# A nanobody against a Moraxellaceae M48 family metallopeptidase

The surface this nanobody covers is largely hydrophobic: leucine-rich helices, neighbouring strands and the beginning of the chain. It belongs to an M48 family metallopeptidase from Moraxellaceae, of which the sequence here may be a single domain.

Target: MPSLLSQWQPKVGKKAAAIRLRQMSSRWGSCNTLSEKITLNTHLASYPLGCLAYVLVHELCHLYHANHSANFWKSVENAMPDYKYWHDLLK

Starting nanobody: QVQLQESGGGLVQAGGSLRLSCAASGNKYDLLFMGWYRQAPGKEREFVAAISWGGSTNYADSVKGRFTISRDNAKNTVYLQMNSLKPEDTAVYYCASLLGTYWGQGTQVTVSS

Backbone model:
Amino acid sequence: MPSLLSQWQPKVGKKAAAIRLRQMSSRWGSCNTLSEKITLNTHLASYPLGCLAYVLVHELCHLYHANHSANFWKSVENAMPDYKYWHDLLK
Amino acid sequence: QVQLQESGGGLVQAGGSLRLSCAASGNKYDLLFMGWYRQAPGKEREFVAAISWGGSTNYADSVKGRFTISRDNAKNTVYLQMNSLKPEDTAVYYCASLLGTYWGQGTQVTVSS
């Protein structure tokens, strides 16, 4: 099924154990690397859909790299080569 | 939990138009990102169009310029206006959440040549 998850999880190479939506005041998403659960900010519904896809990819990449290292950003770019465009819209 | 019910399908001649509706019920958070998918006989289900609660849209290339997705948040209803229909658009059309959790039962669209 071509859901958002089925589109992007294979490109990242990781699957989340669960995805949930929450109102968040200080971030666009989070990843609990032990439980592998991802939370996405409900405010993303006010932004272009590419922003939602980018935040999903970003949080999935935390399943490889807990910190925002060079290797983390390499993983993001490998999955979504144009990620900077969507990242910049969320500043 | 979310329930989705599609309507508005039918038989139409090529070049014609149809408007599909998806009546949704459920928690607002579960309905923030909605879309339409379709499945022709013998083919895999494919993406058609998506819309966010705030009105941002995305379309498959095969329907760009012919189909318009919209929503009425007060009625919890998502629409697909399909214009300039082609026989290749013949399929069962499904309303779905974009996170893939909830699907409707589908509505048949048949476009005759």

All structures and binding outcomes are computed predictions, with no experimental affinity data behind them. Numbering runs sequentially along each chain and follows no antibody scheme.

At the outset, the binder's CDR1 lies against target L21, T42 and the helical face around A45. CDR2 hydrogen-bonds to the target backbone at A45 and L49, while CDR3 meets target L4 and L21. Each trial alters the current lead, the best design so far. Changes always refer to the binder.

## Trial 1: F33W + L99I

The predicted affinity for F33W + L99I is compromised. In the starting design, F33 of CDR1 nestles among target L21, L44, A45, L49 and L52, and L99 of CDR3 rests on target L4 and L21. The variant has no reliable pose. Tryptophan's larger ring or isoleucine's branch near the backbone may fit poorly, but the two effects cannot be separated.

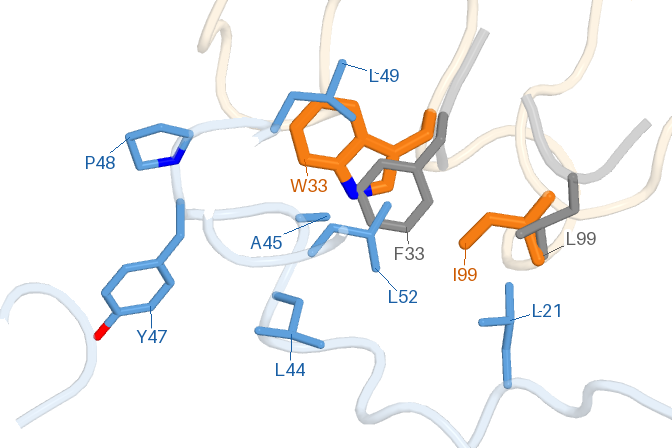
F33W + L99I near target L21, A45, L49 and L52, with old side chains gray, new ones orange and target residues blue. Each close-up shows one of several predicted models, with close polar atoms joined by dashes; a bond that most other predictions lack is treated as absent in the text.

## Trial 2: L32F + L99D

The expected consequence of L32F + L99D is weakened binding, and the model cannot place the variant with confidence. Phenylalanine adds bulk where L32 of CDR1 meets target T42 and A45. Aspartate brings a charge to the spot beside target L4 and L21, where shedding its water would probably be costly.

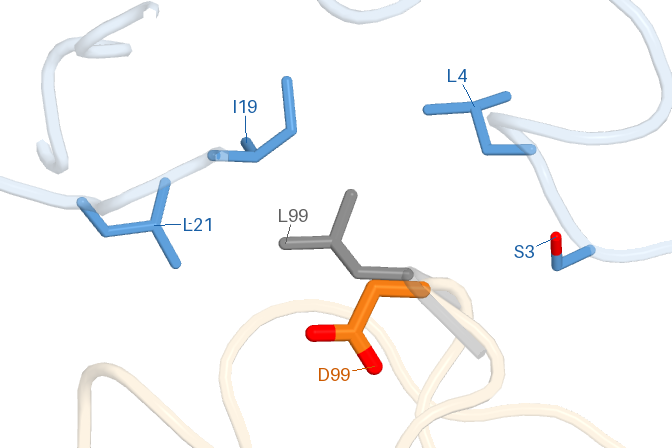
L99D laid onto the earlier pose, near target S3, L4, I19 and L21.

## Trial 3: W53F + L98Y

By the model's reckoning, the W53F + L98Y variant is a far stronger binder than the current lead. Position 53 in CDR2 only grazes target A45 with either ring. In CDR3, Y98 keeps the backbone hydrogen bond to target L4 and adds packing against L4 and L49, while the binder's L99 gains contact with target L5. An aromatic ring bridging target leucines is a plausible explanation, though neither change is tested alone. Both are carried forward.

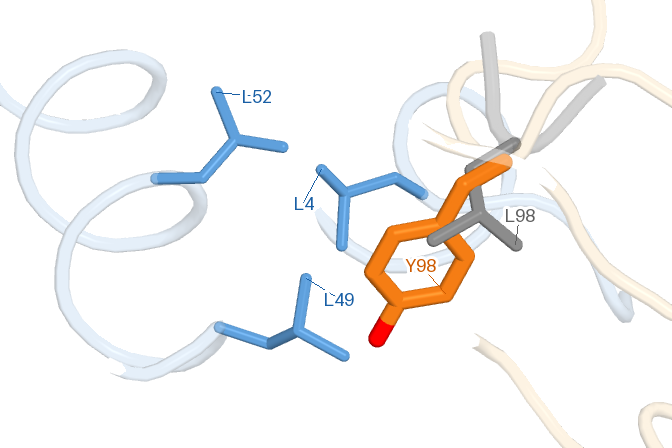
L98Y beside target L4, L49 and L52.

## Trial 4: Y29W + F33I + L99I

Y29W + F33I + L99I is flagged as probably much looser than the current lead. There, Y29 of CDR1 lies on target L21, R22 and T42 and hydrogen-bonds to Q23. F33 occupies its hydrophobic hollow, and L99 touches target L4, L5 and L40. All the replacements are hydrophobic, yet no dependable pose emerges, which suggests that shape matters as well as greasiness.

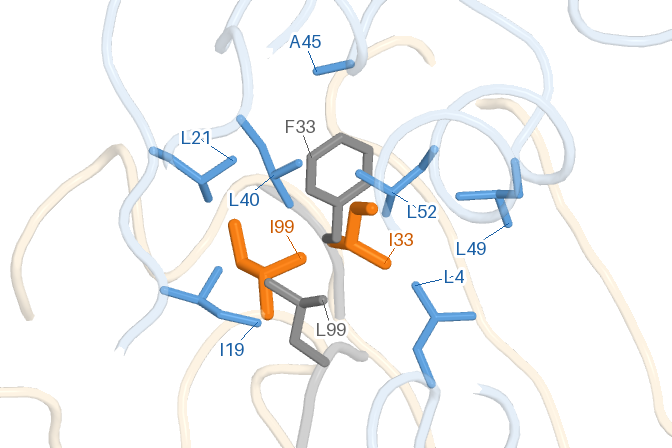
L99I and F33I laid onto the earlier pose, among target L4, L21, L40, A45 and L52.

## Trial 5: F53N + T57L + T101K

Evaluated by computation, F53N + T57L + T101K hurts binding badly. The original residues are peripheral: F53 and T57 of CDR2 brush target A45 and L49 respectively, and T101 of CDR3 brushes target L5. Such light contacts do not explain why the variant lacks a credible pose.

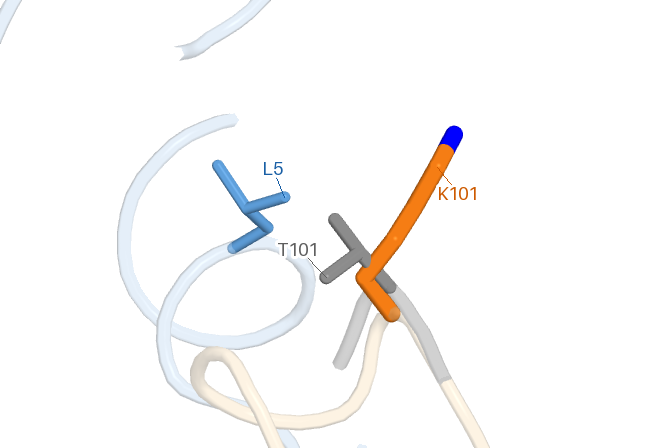
T101K laid onto the earlier pose, beside target L5.

## Trial 6: T101D

For the T101D variant, the predicted affinity declines. Threonine's faint contact with target L5 disappears, and aspartate finds no lasting partner. The binder's L99 gains target L21 but loses its backbone hydrogen bonds to S3 and L5, and Y29 slips off target R22. The cost may come from unsettling the neighbouring part of CDR3.

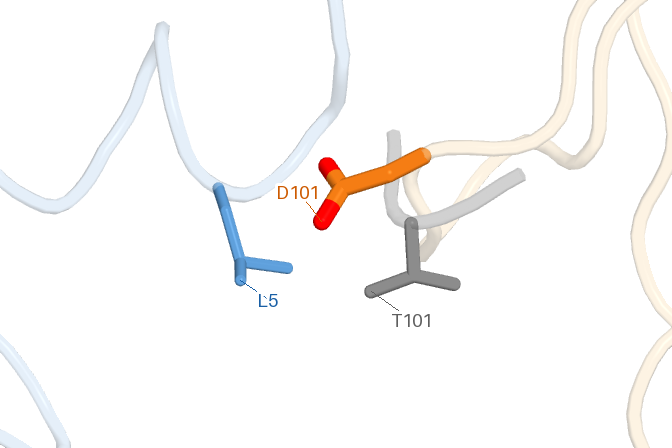
T101D beside target L5.

## Trial 7: L99V

The predicted affinity for L99V is severely compromised. Leucine packs against target L4, L5 and L40 and makes backbone hydrogen bonds to S3 and L5, whereas valine merely skims L4 and L52. The binder's Y29 also loses target R22. With the loop as it stands, the shorter side chain seems unable to reach the same surface.

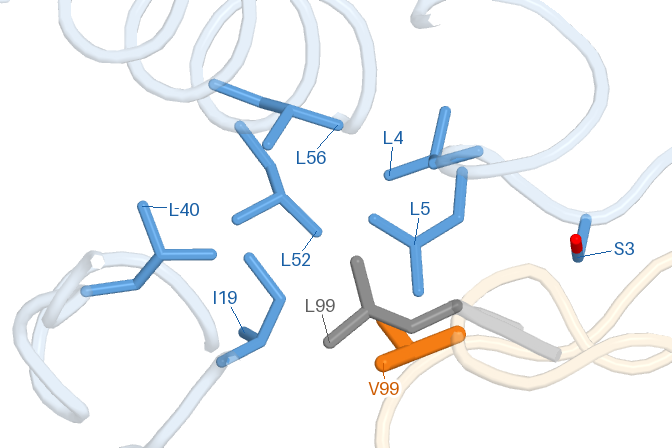
L99V among target S3, L4, L5, L40 and L52.

## Trial 8: F33Y + S52G

The computed consequence of F33Y + S52G is greatly weakened binding, with no trustworthy pose. Tyrosine would bring a hydroxyl into the leucine-lined hollow that holds F33. Glycine removes the CDR2 serine side chain that rests on target A45 and hydrogen-bonds to its backbone. Either could account for the loss.

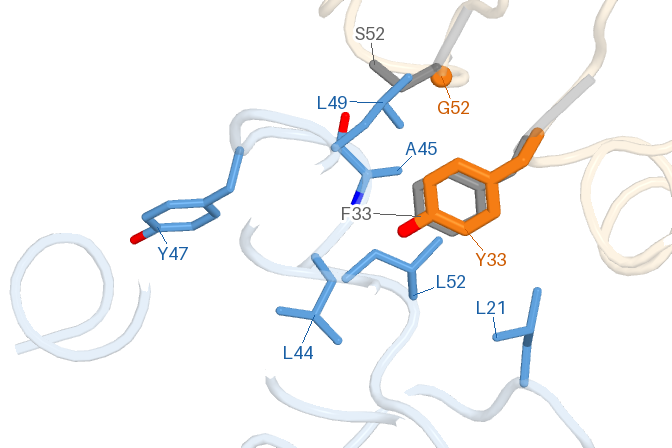
F33Y + S52G near target L21, L44, A45, L49 and L52.

## Trial 9: F33H + L99N

By the model's reckoning, the F33H + L99N variant is a far weaker binder than the current lead, and its placement is uncertain. Both changes put polar groups where hydrophobic side chains meet target leucines, around L49 for F33 and L4 for L99. Those surfaces probably offer little in exchange for lost hydrogen bonds to water.

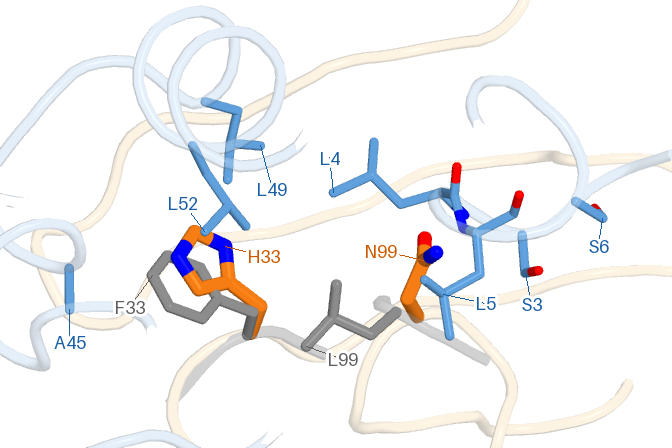
F33H + L99N laid onto the earlier pose, near target L4, L5, A45, L49 and L52.

## Trial 10: G100T

G100T is flagged as probably much looser than the current lead. G100 in CDR3 makes only glancing contact with target S3, and the threonine variant yields no convincing pose. This version of the loop may need glycine's small size or backbone freedom, although the contacts cannot establish that.

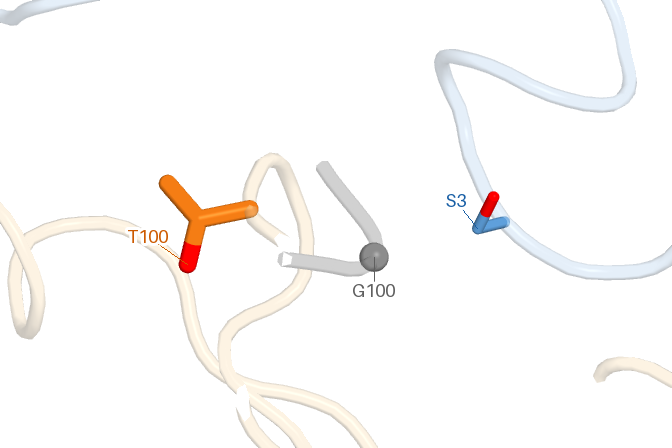
G100T laid onto the earlier pose, beside target S3.

## Trial 11: K28I + L99V + T101D

Evaluated by computation, K28I + L99V + T101D helps binding. Position 28 in CDR1 has no stable target contact before or after, but CDR3 rearranges its contacts. V99 gives up leucine's contacts around target L4 and L5 and settles on the strand residues I19 and L21. D101 now lies against target M1 and P2 and hydrogen-bonds to the M1 backbone. The binder's Y98 adds a hydrogen bond to target Q7 and packing on L52, while framework Y37 trades contact with target P2 for a hydrogen bond to S3.

L99V and T101D each lower predicted affinity alone, so they may depend on each other or on K28I. All three are carried forward.

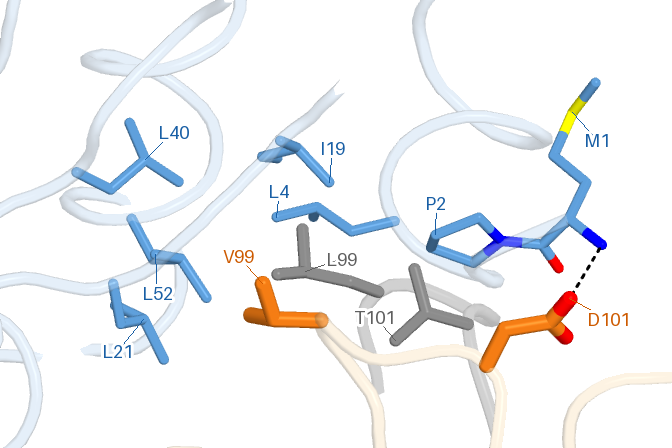
L99V and T101D near target M1, P2, I19 and L21.

## Trial 12: Y29I + F53Y + S56I

For the Y29I + F53Y + S56I variant, the predicted affinity falls steeply. I29 keeps target L21 but loses T42, and the binder's L32 loses target A45. Y53 remains marginal. In CDR2, I56 packs on target Y47 and P48 but forfeits serine's hydrogen bond to the L49 backbone. The added packing, and a new backbone bond from Y98 to target S3, apparently fail to repay these losses.

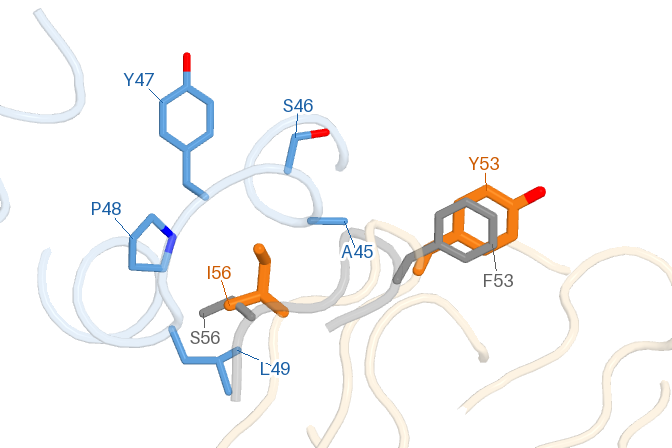
S56I and F53Y beside target A45, Y47, P48 and L49.

## Trial 13: L32E + S97E

The predicted affinity for L32E + S97E is severely compromised, and no reliable pose is found. Glutamate replaces both the leucine resting on target T42 and A45 and a CDR3 serine that grazes target S3. None of these partners offers a positive charge, so enclosing the carboxylates is likely to be unfavorable.

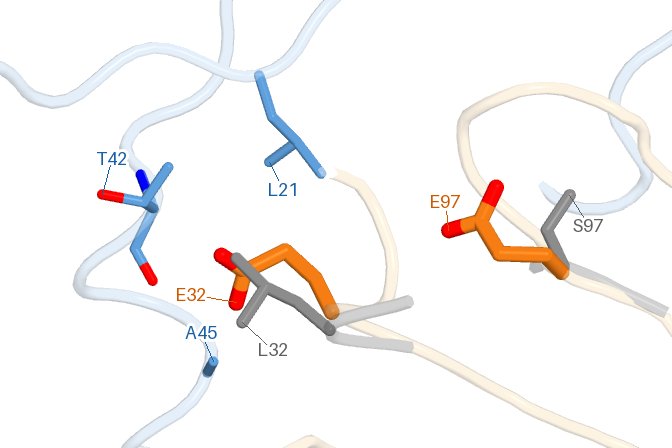
L32E + S97E laid onto the earlier pose, near target L21, T42 and A45.

## Trial 14: Y29D

The expected consequence of Y29D is weakened binding. Tyrosine covers target L21 and T42, which the short, charged aspartate scarcely reaches. The binder's Y98 gains a backbone hydrogen bond to target S3, evidently too little to compensate. As a lone change, this gives direct support for keeping the tyrosine.

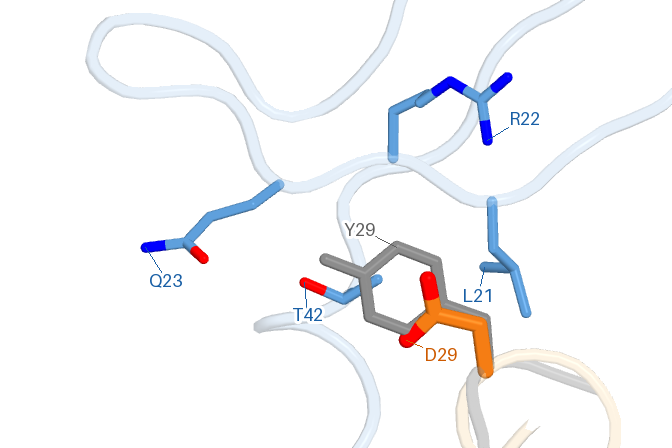
Y29D near target L21, R22, Q23 and T42.

## Trial 15: N58D + Y98I + V99L

By the model's reckoning, the N58D + Y98I + V99L variant is a far weaker binder than the current lead. Position 58 in CDR2 stays at the fringe of target L49. I98 retains the backbone bond to target L4 but loses tyrosine's packing on S3, L4 and L52 and its hydrogen bond to Q7. L99 spreads over target L4, L21, L40 and L52, yet Y37 loses its bond to target S3, and D101 its packing on target M1 and P2. Broader contact at one position does not appear to replace this network.

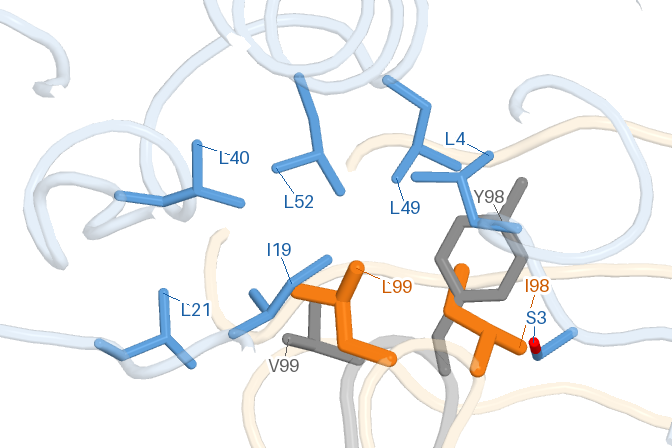
V99L and Y98I among target S3, L4, L21, L40 and L52.

## Trial 16: G100T

G100T is flagged as probably tighter than the current lead. Glycine brushes target P2 and S3, and threonine brushes P2 and I19, a difference too small to explain the gain. The same change sharply lowers predicted affinity in trial 10. Here it sits between V99 and D101, in a loop that may accommodate it better. It is carried forward.

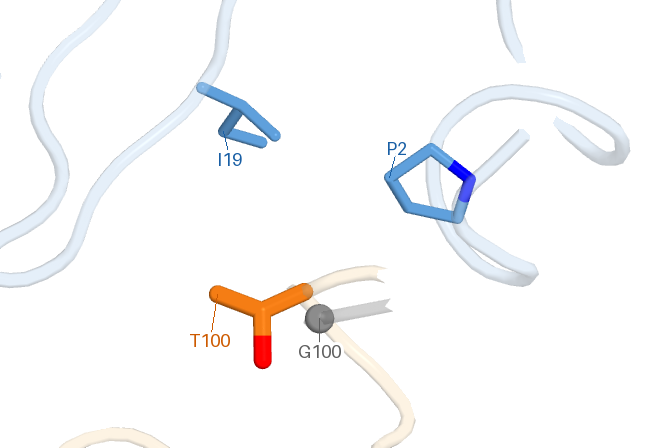
G100T near target P2 and I19.

## Trial 17: Y29N + Y98I

Evaluated by computation, Y29N + Y98I hurts binding badly. Y29 lies on target L21, R22 and T42, whereas asparagine holds no steady contact. Y98 ties together target S3, L4, Q7 and L52, whereas isoleucine only skims L49 and L52, without even the backbone bond to L4. V99 also loses target I19 and L52, and D101 loses target P2. Removing both rings seems to loosen the surrounding interface.

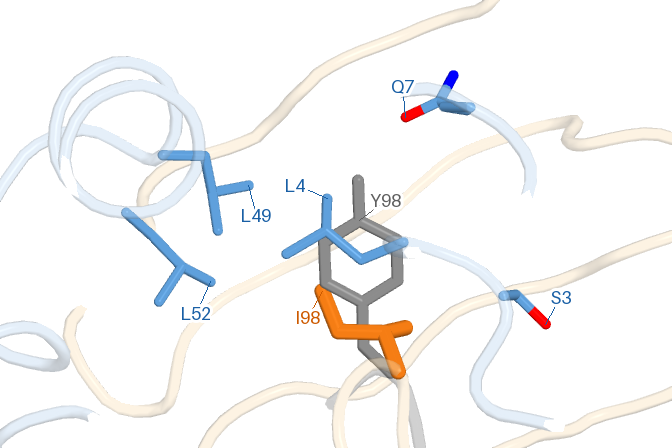
Y98I near target S3, L4, Q7, L49 and L52.

## What this target wants from a binder

The best design is that of trial 16, carrying K28I + W53F + L98Y + L99V + G100T + T101D. It has a confidently modelled interface and is predicted to bind far better than the starting nanobody.

Final nanobody: QVQLQESGGGLVQAGGSLRLSCAASGNIYDLLFMGWYRQAPGKEREFVAAISFGGSTNYADSVKGRFTISRDNAKNTVYLQMNSLKPEDTAVYYCASYVTDYWGQGTQVTVSS

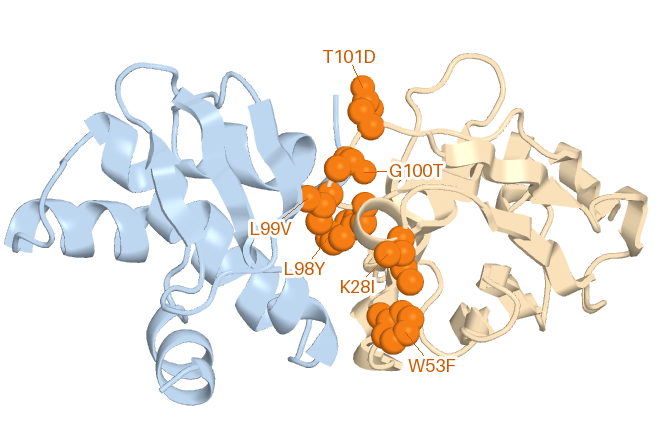
The whole final complex, with the target pale blue, the binder pale orange and side chains that differ from the start as orange spheres.

The predictions favor aromatic side chains on the target's hydrophobic patches: Y29 over target L21, R22 and T42, F33 in the hollow beside target L44, A45, L49 and L52, and Y98 across target L4 and L52, with its hydrogen bond to Q7. L32 adds nonpolar contact with target T42 and A45. Every variant replacing F33 fares worse in the model, though always with other changes present.

Around this core, the predictions favor small residues and well-placed hydrogen bonds. The binder's S52, G54 and S56 engage the target backbone at A45 and L49, and Y37 bonds to target S3. CDR3 is best treated as a unit, with hydrophobic V99 on target I19, L21 and L52, T100 alongside, and D101 at target M1 and P2. Each of those three substitutions loses when made alone on an earlier lead.

The predictions argue against charged or small polar residues at binder positions 29, 32, 33 and 99, against exchanging the interface rings for aliphatic side chains, and against giving up a hydrogen bond to the target backbone merely to add hydrophobic bulk.